Q: The target is the chitin-binding type-3 domain of a probable bifunctional chitinase/lysozyme from Escherichia coli.

Target sequence: AKAWSASTVYVKGDRVVVDGQAYEALFWTQSDNPALVANQNATGSNSRPWKPLGKAQSYSNEELNNAPQFN

Starting minibinder: DPGKTAKEIAMDVRNEIVEAMNNGETLTDNMLIDVILRHGKSFLIHNPGKAKEYIRFARKELKKVIPAKKAEAVIKTAAKAIKTIVAAALQ

Predicted starting complex, target first:
């Protein structure tokens, strides 16, 4: 996942990293810093765009094999 | 047809909104904008010159399923965000 950028438009499913923590957009968002608790939906709130995923581990090489998850 | 037209993508937007309504989901402005942007991003990455056409059809399809005043407000925001998405894709 790429570092979050304040100017980039994100849509549902997009993932970003801030300070080693990963987040997934729950709906479109722009300029909403995921590191700010006010922008995080850890408790199921519908008004906050970023879902915390935990630390953004450097698994890029391992990810090349597969990442069986999903829907 | 190996590619969808702007009209067909806009119909996909309407279909997703109808499905959300059938599932009892709340249709917030942000979720409506998100649907338009997600389908638009996928289409416009390969068809960057068709943004205005896509927005025109998306406006029409949205008005079939939500009040026109709400559709215009949602489309205004989505069109602004689409310009950013297209600019990034042309980089």
């Amino acid at each position: 996942a790429k570092a979050w950028s304040a100017s980039t438009v994100y849509v549902k499913g997009d993932r970003v990293v801030v300070d080693g923590q990963a987040y997934e957009a729950l709906f479109w968002t722009q300029s909403d810093n995921p590191a700010l608790v006010a922008n995080q939906n850890a408790t199921g709130s519908n008004s906050r765009p970023w879902k915390p995923l935990g630390k953004a581990q450097s698994y890029s090489n391992e990810e090349l094999n597969n990442a069986p998850q999903f829907n | 047809d190996p590619g969808k037209t702007a009209k067909e993508i806009a119909m996909d937007v309407r279909n997703e909104i109808v499905e959300a309504m059938n599932n009892g989901e709340t249709l917030t402005d942000n979720m409506l904008i998100d649907v338009i942007l997600r389908h638009g991003k996928s289409f416009l990455i390969h068809n960057p010159g068709k943004a205005k056409e896509y927005i025109r059809f998306a406006r029409k399809e949205l008005k079939k399923v939500i009040p026109a005043k709400k559709a215009e407000a949602v489309i205004k925001t989505a069109a602004k965000a689409i310009k950013t998405i297209v600019a990034a894709a042309l980089q």

All structures and effects on binding here are a model's predictions, presumably reasonable but not measured.

What does T77S in the binder do?

A: The modelled interface deteriorates. T77, on helix 4, rests against target W28, and with serine the binder has no reliable placement. Serine lacks threonine's methyl group, which may help cover the tryptophan ring. The starting sequence remains the working design.

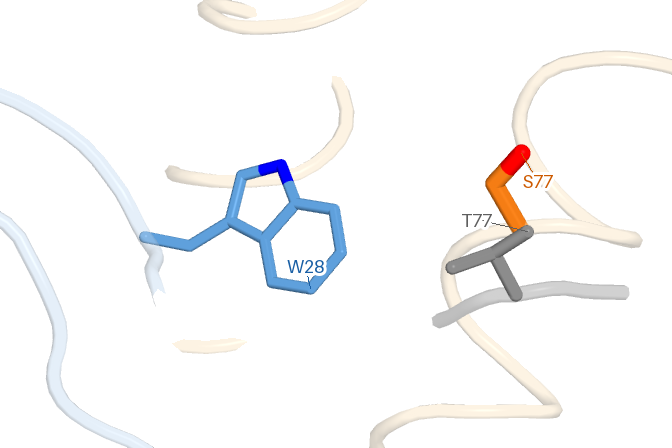
T77S beside target W28, with the old side chain in gray, the new one in orange and the target in blue. Throughout, dashed lines are the polar contacts of just the one model drawn; a bond that most other predictions lack is treated as absent in the text.

Q: What about N30V, D34I and R38Y together?

A: Predicted affinity falls sharply, so the changes are dropped. All three sit on helix 2. N30 and D34 lie against target F27 and W28; N30 hydrogen-bonds to W28, and D34 to the target backbone at K12 and W28. R38 leans on target V11 and K12. Valine and isoleucine side chains cannot make those bonds, which may be why no convincing complex forms, though no single change can be blamed.

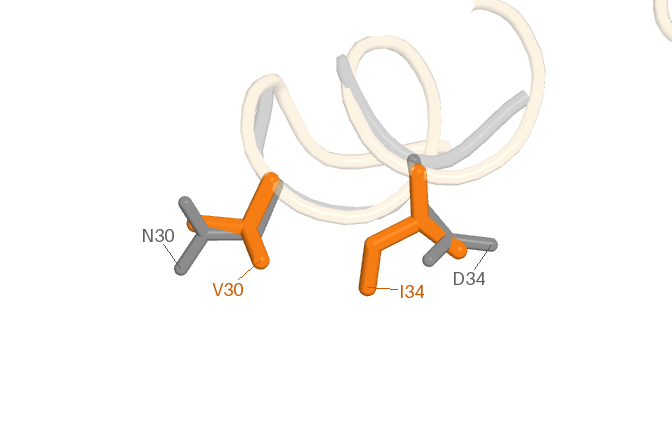
D34I and N30V, with the old binder laid onto the new pose and no target residue close enough to draw.

Q: How do L37M and K41M fare?

A: The modelled interface deteriorates badly, and neither is kept. On helix 2, L37 touches target V11 and W28, while K41 forms a salt bridge with target D14. The methionines remove a branched shape and a positive charge, and either loss could explain why the binder's position becomes uncertain.

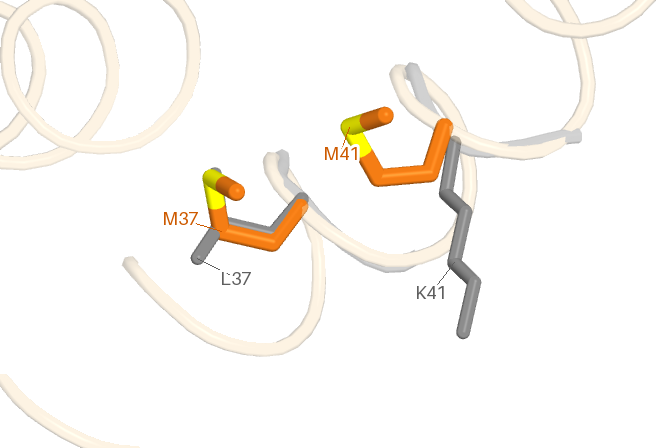
L37M and K41M, with the old binder overlaid on the new pose and no target residue within drawing range.

Q: And M31E?

A: Predicted affinity rises. M31, on helix 2, has no lasting contact with the target, whereas glutamate reaches target N46 and hydrogen-bonds to it. A carboxylate is a good hydrogen-bond acceptor and plausibly suits this polar spot better. Binder A81 also gains contact with target W28. M31E enters the working design.

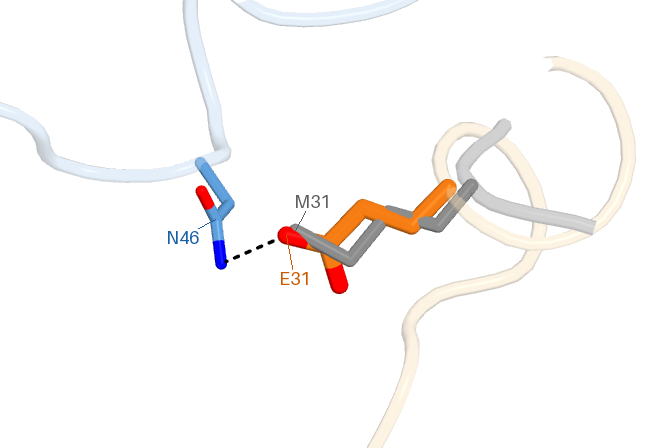
M31E beside target N46.

Q: What comes of T5S, T28S and K70R?

A: Predicted affinity stays about level, and the changes are not adopted. Binder loop residue T28 only grazes target N46, and serine loses that touch. Binder positions 5, in a loop, and 70, on helix 4, make no steady contact before or after. Elsewhere, I45 meets target F70 and T84 hydrogen-bonds to target Q30, without evident benefit.

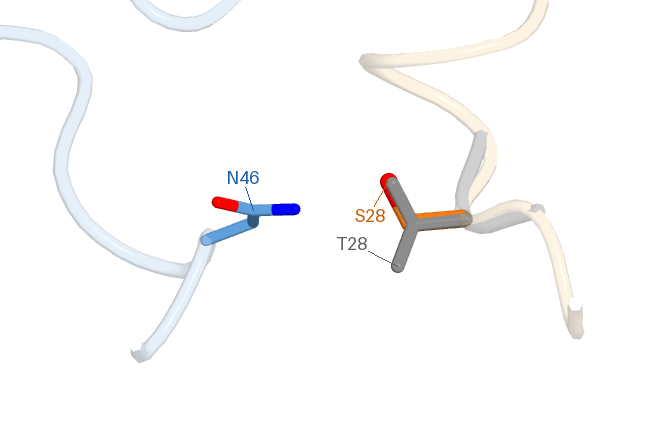
T28S near target N46.

Q: What does T84L do?

A: The modelled interface is essentially as good as before. Threonine and leucine both touch target V9 from helix 4, and binder L37 picks up contact with target V11. A larger hydrophobic side chain seems to add little here, so T84 stays.

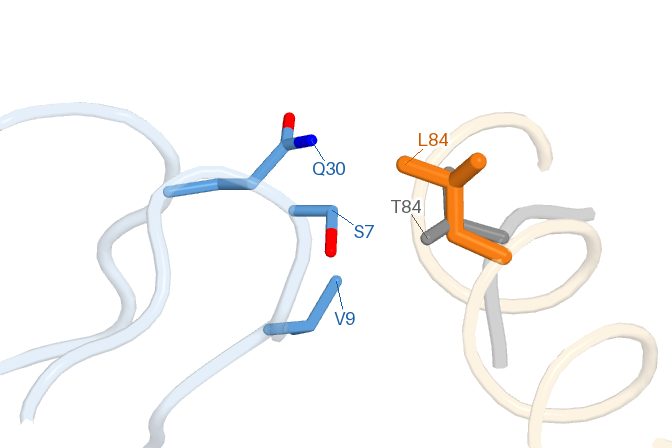
T84L with target S7, V9 and Q30.

Q: And I33V with T84N?

A: Predicted affinity falls, and the pair is set aside. On helix 2, valine still touches target W28, as isoleucine does, but offers less surface. N84 trades contact with target V9 for packing and a hydrogen bond at target Q30, and binder A81 also loses V9. Thinner hydrophobic cover may outweigh the new bond, although the two changes are not separated.

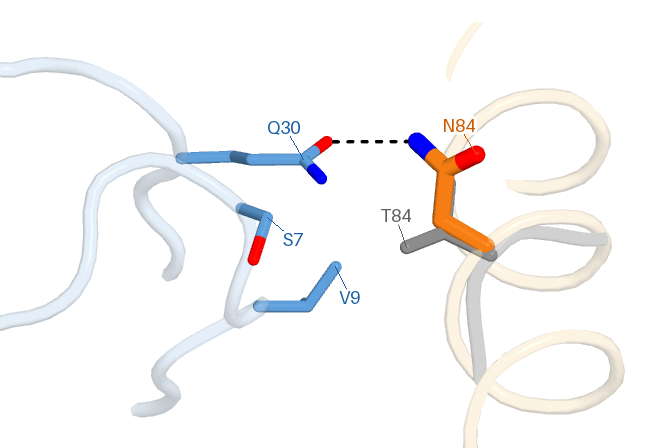
T84N with target S7, V9 and Q30.

Q: How does the variant with T28Y, K41I and S42Y turn out?

A: The modelled interface deteriorates severely, so the working design stands. Beforehand, T28 brushes target N46, K41 pairs with target D14, and S42 on helix 2 has no regular partner. Afterwards there is no dependable binding arrangement. Losing the lysine's charge is again a suspect, but so are the bulky tyrosines.

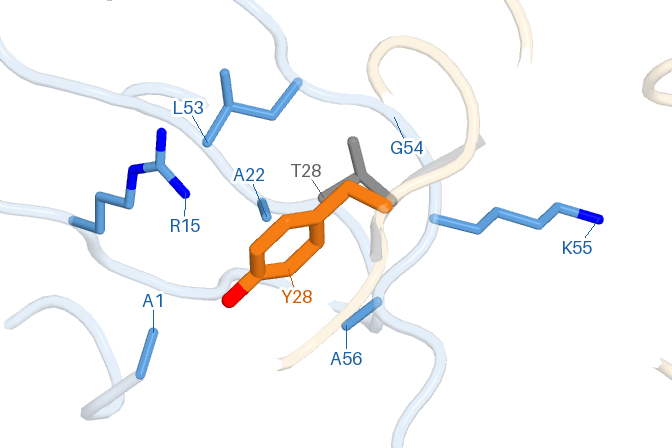
T28Y, with the old binder overlaid on the new pose, among target residues including R15, A22, L53 and K55.

Q: What about H39N, S42D and A81P?

A: The modelled interface improves, and all three join the working design. Positions 39 and 42, on helix 2, have no steady target contact in either form. On helix 4, proline touches target V9 and W28 just as alanine does, while T84 gains a hydrogen bond to target Q30 and T77 eases away from target W28. The proline ring may fit that hydrophobic patch more closely or adjust the helix, but the credit belongs to the group.

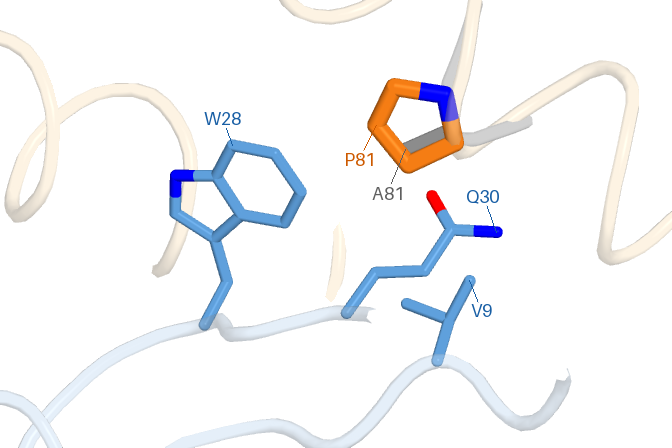
A81P with target V9, W28 and Q30.

Q: What happens with D29K?

A: Predicted affinity falls steeply, and D29 is retained. Neither side chain at this helix 2 position holds on to the target, and binder E31 even recovers its bond to target N46, which has lapsed in the working design. The contacts do not explain the result. Reversing a charge near the start of a helix could destabilize it, but that is conjecture.

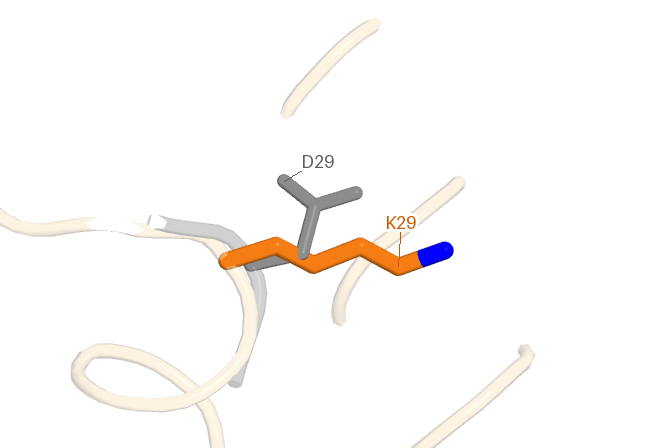
D29K, with no target residue near enough to draw.

Q: And I33M with D34L?

A: There is a large fall in predicted affinity, and both are discarded. I33 normally presses on target W28 while D34 bonds to the target backbone at K12 and W28, but this variant finds no clear docking position. Leucine resembles aspartate in shape yet cannot accept those hydrogen bonds, and methionine may also fit the tryptophan less well.

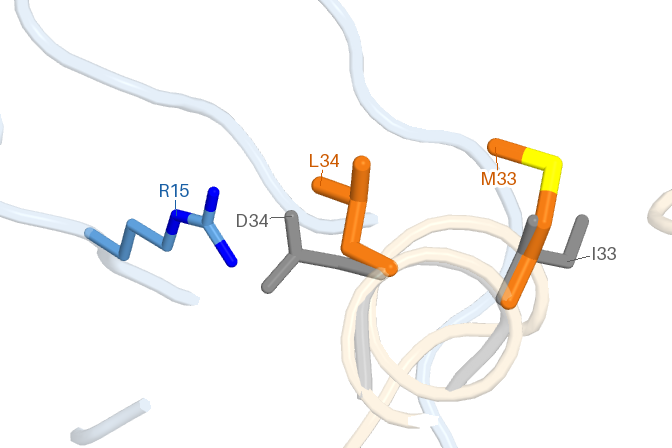
D34L and I33M, with the old binder overlaid on the new pose and target R15 drawn.

Q: What does I33L do alone?

A: The modelled interface deteriorates greatly. Leucine still reaches target W28, but binder N30 and D34 both stop packing against it. Leucine and isoleucine have the same atoms with different branching, so the exact shape here probably helps seat the neighbouring residues around the ring. I33 stays.

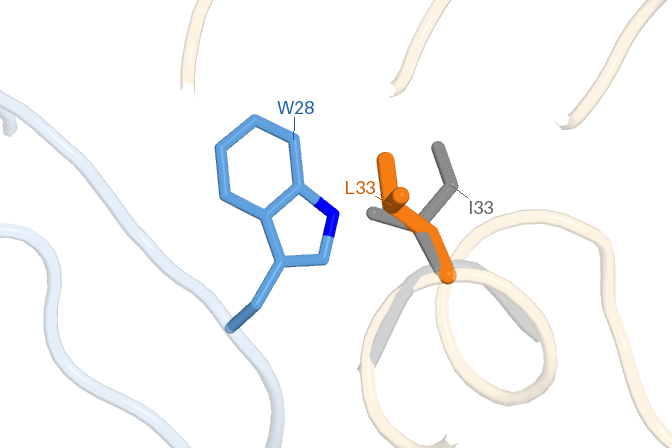
I33L beside target W28.

Q: How about D34Y and T84Q?

A: Predicted affinity falls far below that of the working design, which is kept. D34 supplies the bonds to the target backbone, and T84 touches target V9 and bonds to target Q30. With the replacements, no trustworthy complex emerges. Tyrosine is probably too large for the aspartate's place, though the longer glutamine may contribute.

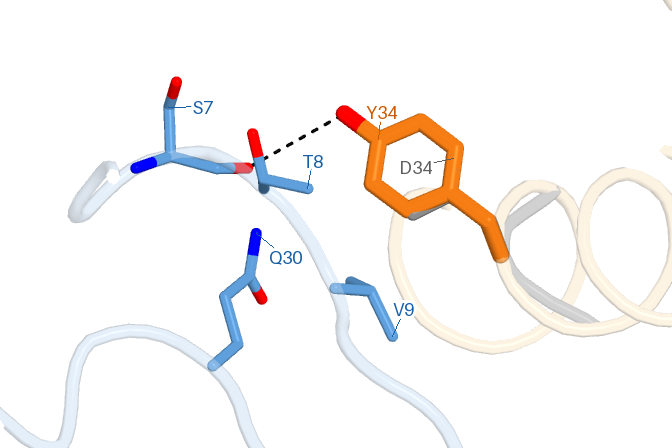
D34Y, with the old binder overlaid on the new pose, near target S7, T8, V9 and Q30.

Q: And D34W, L37F and T84Y?

A: The modelled interface deteriorates drastically, and none is carried forward. D34 and L37 both lie against target W28, and T84 meets target V9 and Q30. Three large aromatic side chains plausibly crowd this surface as well as removing the aspartate's hydrogen bonds. The binder's placement is too uncertain to assign new contacts.

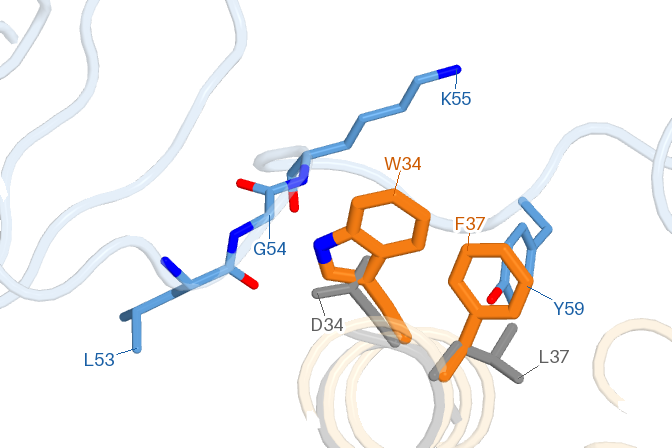
D34W and L37F, with the old binder overlaid on the new pose, near target L53, G54, K55 and Y59.

Q: What does T5S do by itself?

A: Predicted affinity hardly moves. Neither threonine nor serine engages the target from this loop, so a similar small side chain seems tolerated. Binder E31 regains its hydrogen bond to target N46 with no clear advantage, and T5 remains.

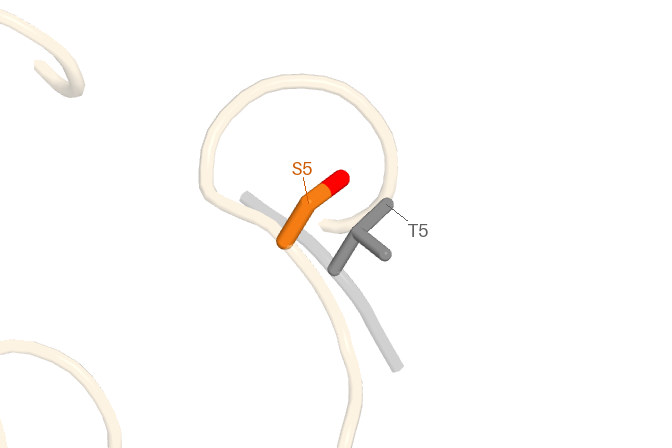
T5S, with no target residue within drawing range.

Q: What about T28S with I36V?

A: Predicted affinity rises, and both enter the working design. Neither loop position 28 nor helix 2 position 36 has a steady target contact before or after, and binder N30 loses its packing against target W28, so the contacts leave the gain unexplained. T28S also appears in an earlier neutral variant, which hints at a subtle effect of V36 within the binder, but neither change is isolated.

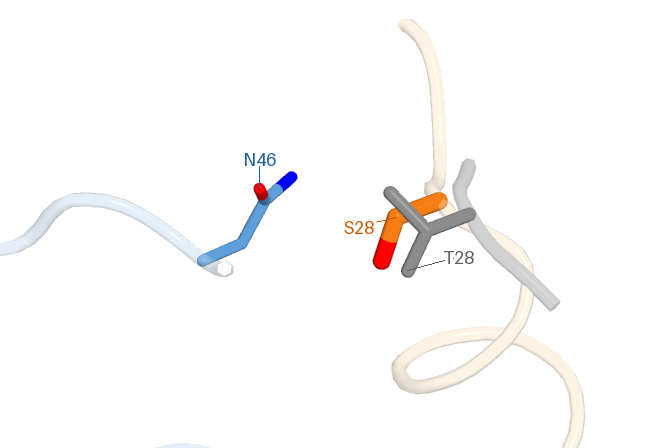
T28S near target N46.

Q: How do S28R and T77D fare?

A: The modelled interface deteriorates, and neither is kept. Unlike serine, arginine reaches the target, bonding to the backbone of N46 and touching S47, and binder E31 gains contact with target F27. However, D77 gives up threonine's faint touch on target W28, and T84 loses its bond to target Q30. A charge near the tryptophan may cost more than the added contacts return, though either change could be responsible.

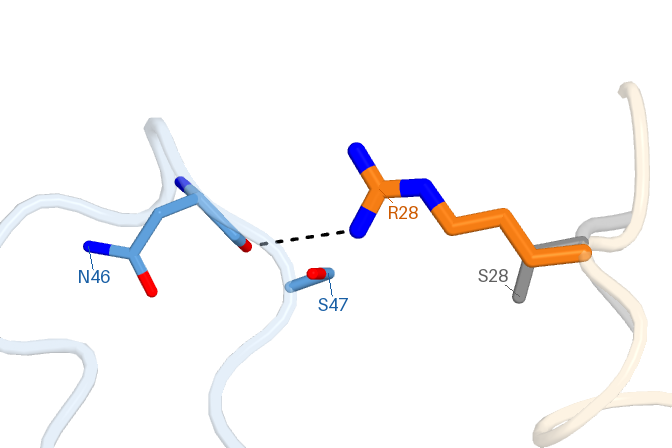
S28R with target N46 and S47.

Q: And P2N with D42S?

A: Predicted affinity falls heavily, so the working design is unchanged. Neither P2, in a loop, nor D42, on helix 2, has a steady partner on the target, yet the variant has no reliable bound position. Contacts offer no explanation. D42S undoes part of an earlier favourable group, but P2N could matter too.

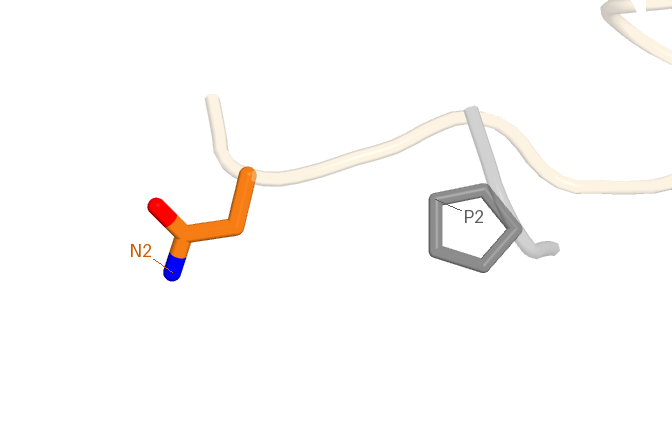
P2N, with the old binder overlaid on the new pose and no target residue near enough to draw.

Q: What does I85F do?

A: Predicted affinity is about the same. Both side chains lie against target V9 from helix 4. Binder N30 regains packing with target W28, while hydrogen bonds are lost from K41 to the target V9 backbone and from T84 to target Q30. These shifts may offset one another, and I85 is retained.

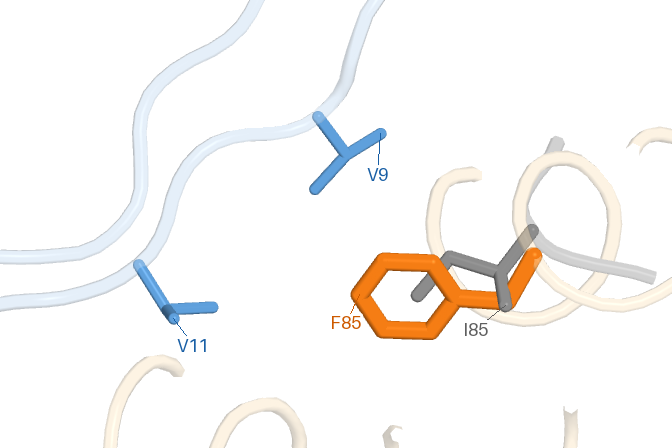
I85F with target V9 and V11.

Q: Which design is best overall?

A: The working design carrying T28S, M31E, I36V, H39N, S42D and A81P. Its predicted affinity is far above that of the start, and its interface is modelled with confidence.

Final sequence: DPGKTAKEIAMDVRNEIVEAMNNGETLSDNELIDVVLRNGKDFLIHNPGKAKEYIRFARKELKKVIPAKKAEAVIKTAAKPIKTIVAAALQ

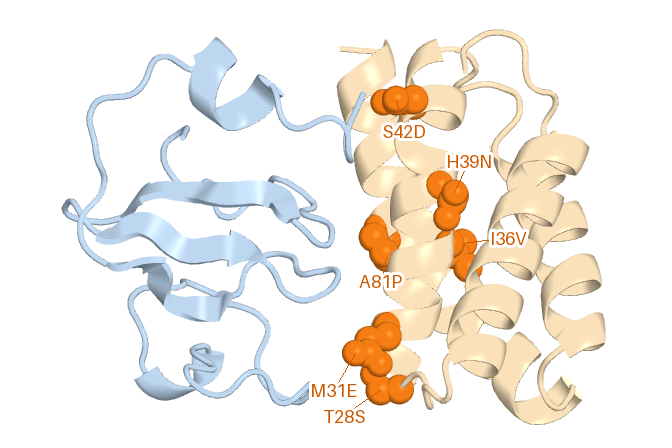
The whole final complex, with the target in pale blue, the binder in pale orange and side chains that differ from the start as orange spheres.

Q: What does this target want from a binder?

A: The predictions favor two helices fitted closely around the target's loop residues W28 and V9. On binder helix 2, they favor compact polar side chains at N30, which bonds to target W28, and D34, which bonds to the target backbone at K12 and W28. Both also touch target F27. Branched aliphatic I33 and L37 cover the tryptophan, with even leucine a poor substitute at 33. The long, basic R38 and K41 complete this face: R38 lies against target V11, and K41 ends up bonded to the target V9 backbone in place of its initial salt bridge.

On helix 4, the predictions favor compact P81 against target V9 and W28, T84 spanning target V9 and Q30, and hydrophobic I85 on V9. This side is more tolerant, accepting leucine at 84 or phenylalanine at 85 without gain. Glutamate is favored over methionine at binder position 31, although its bond to target N46 does not persist.

The predictions argue against lysine at binder position 29 and, in the starting design, serine at 77. They also discourage hydrophobic or aromatic replacements for D34 and hydrophobic ones for K41: predicted affinity falls sharply in every such variant, though each includes other changes.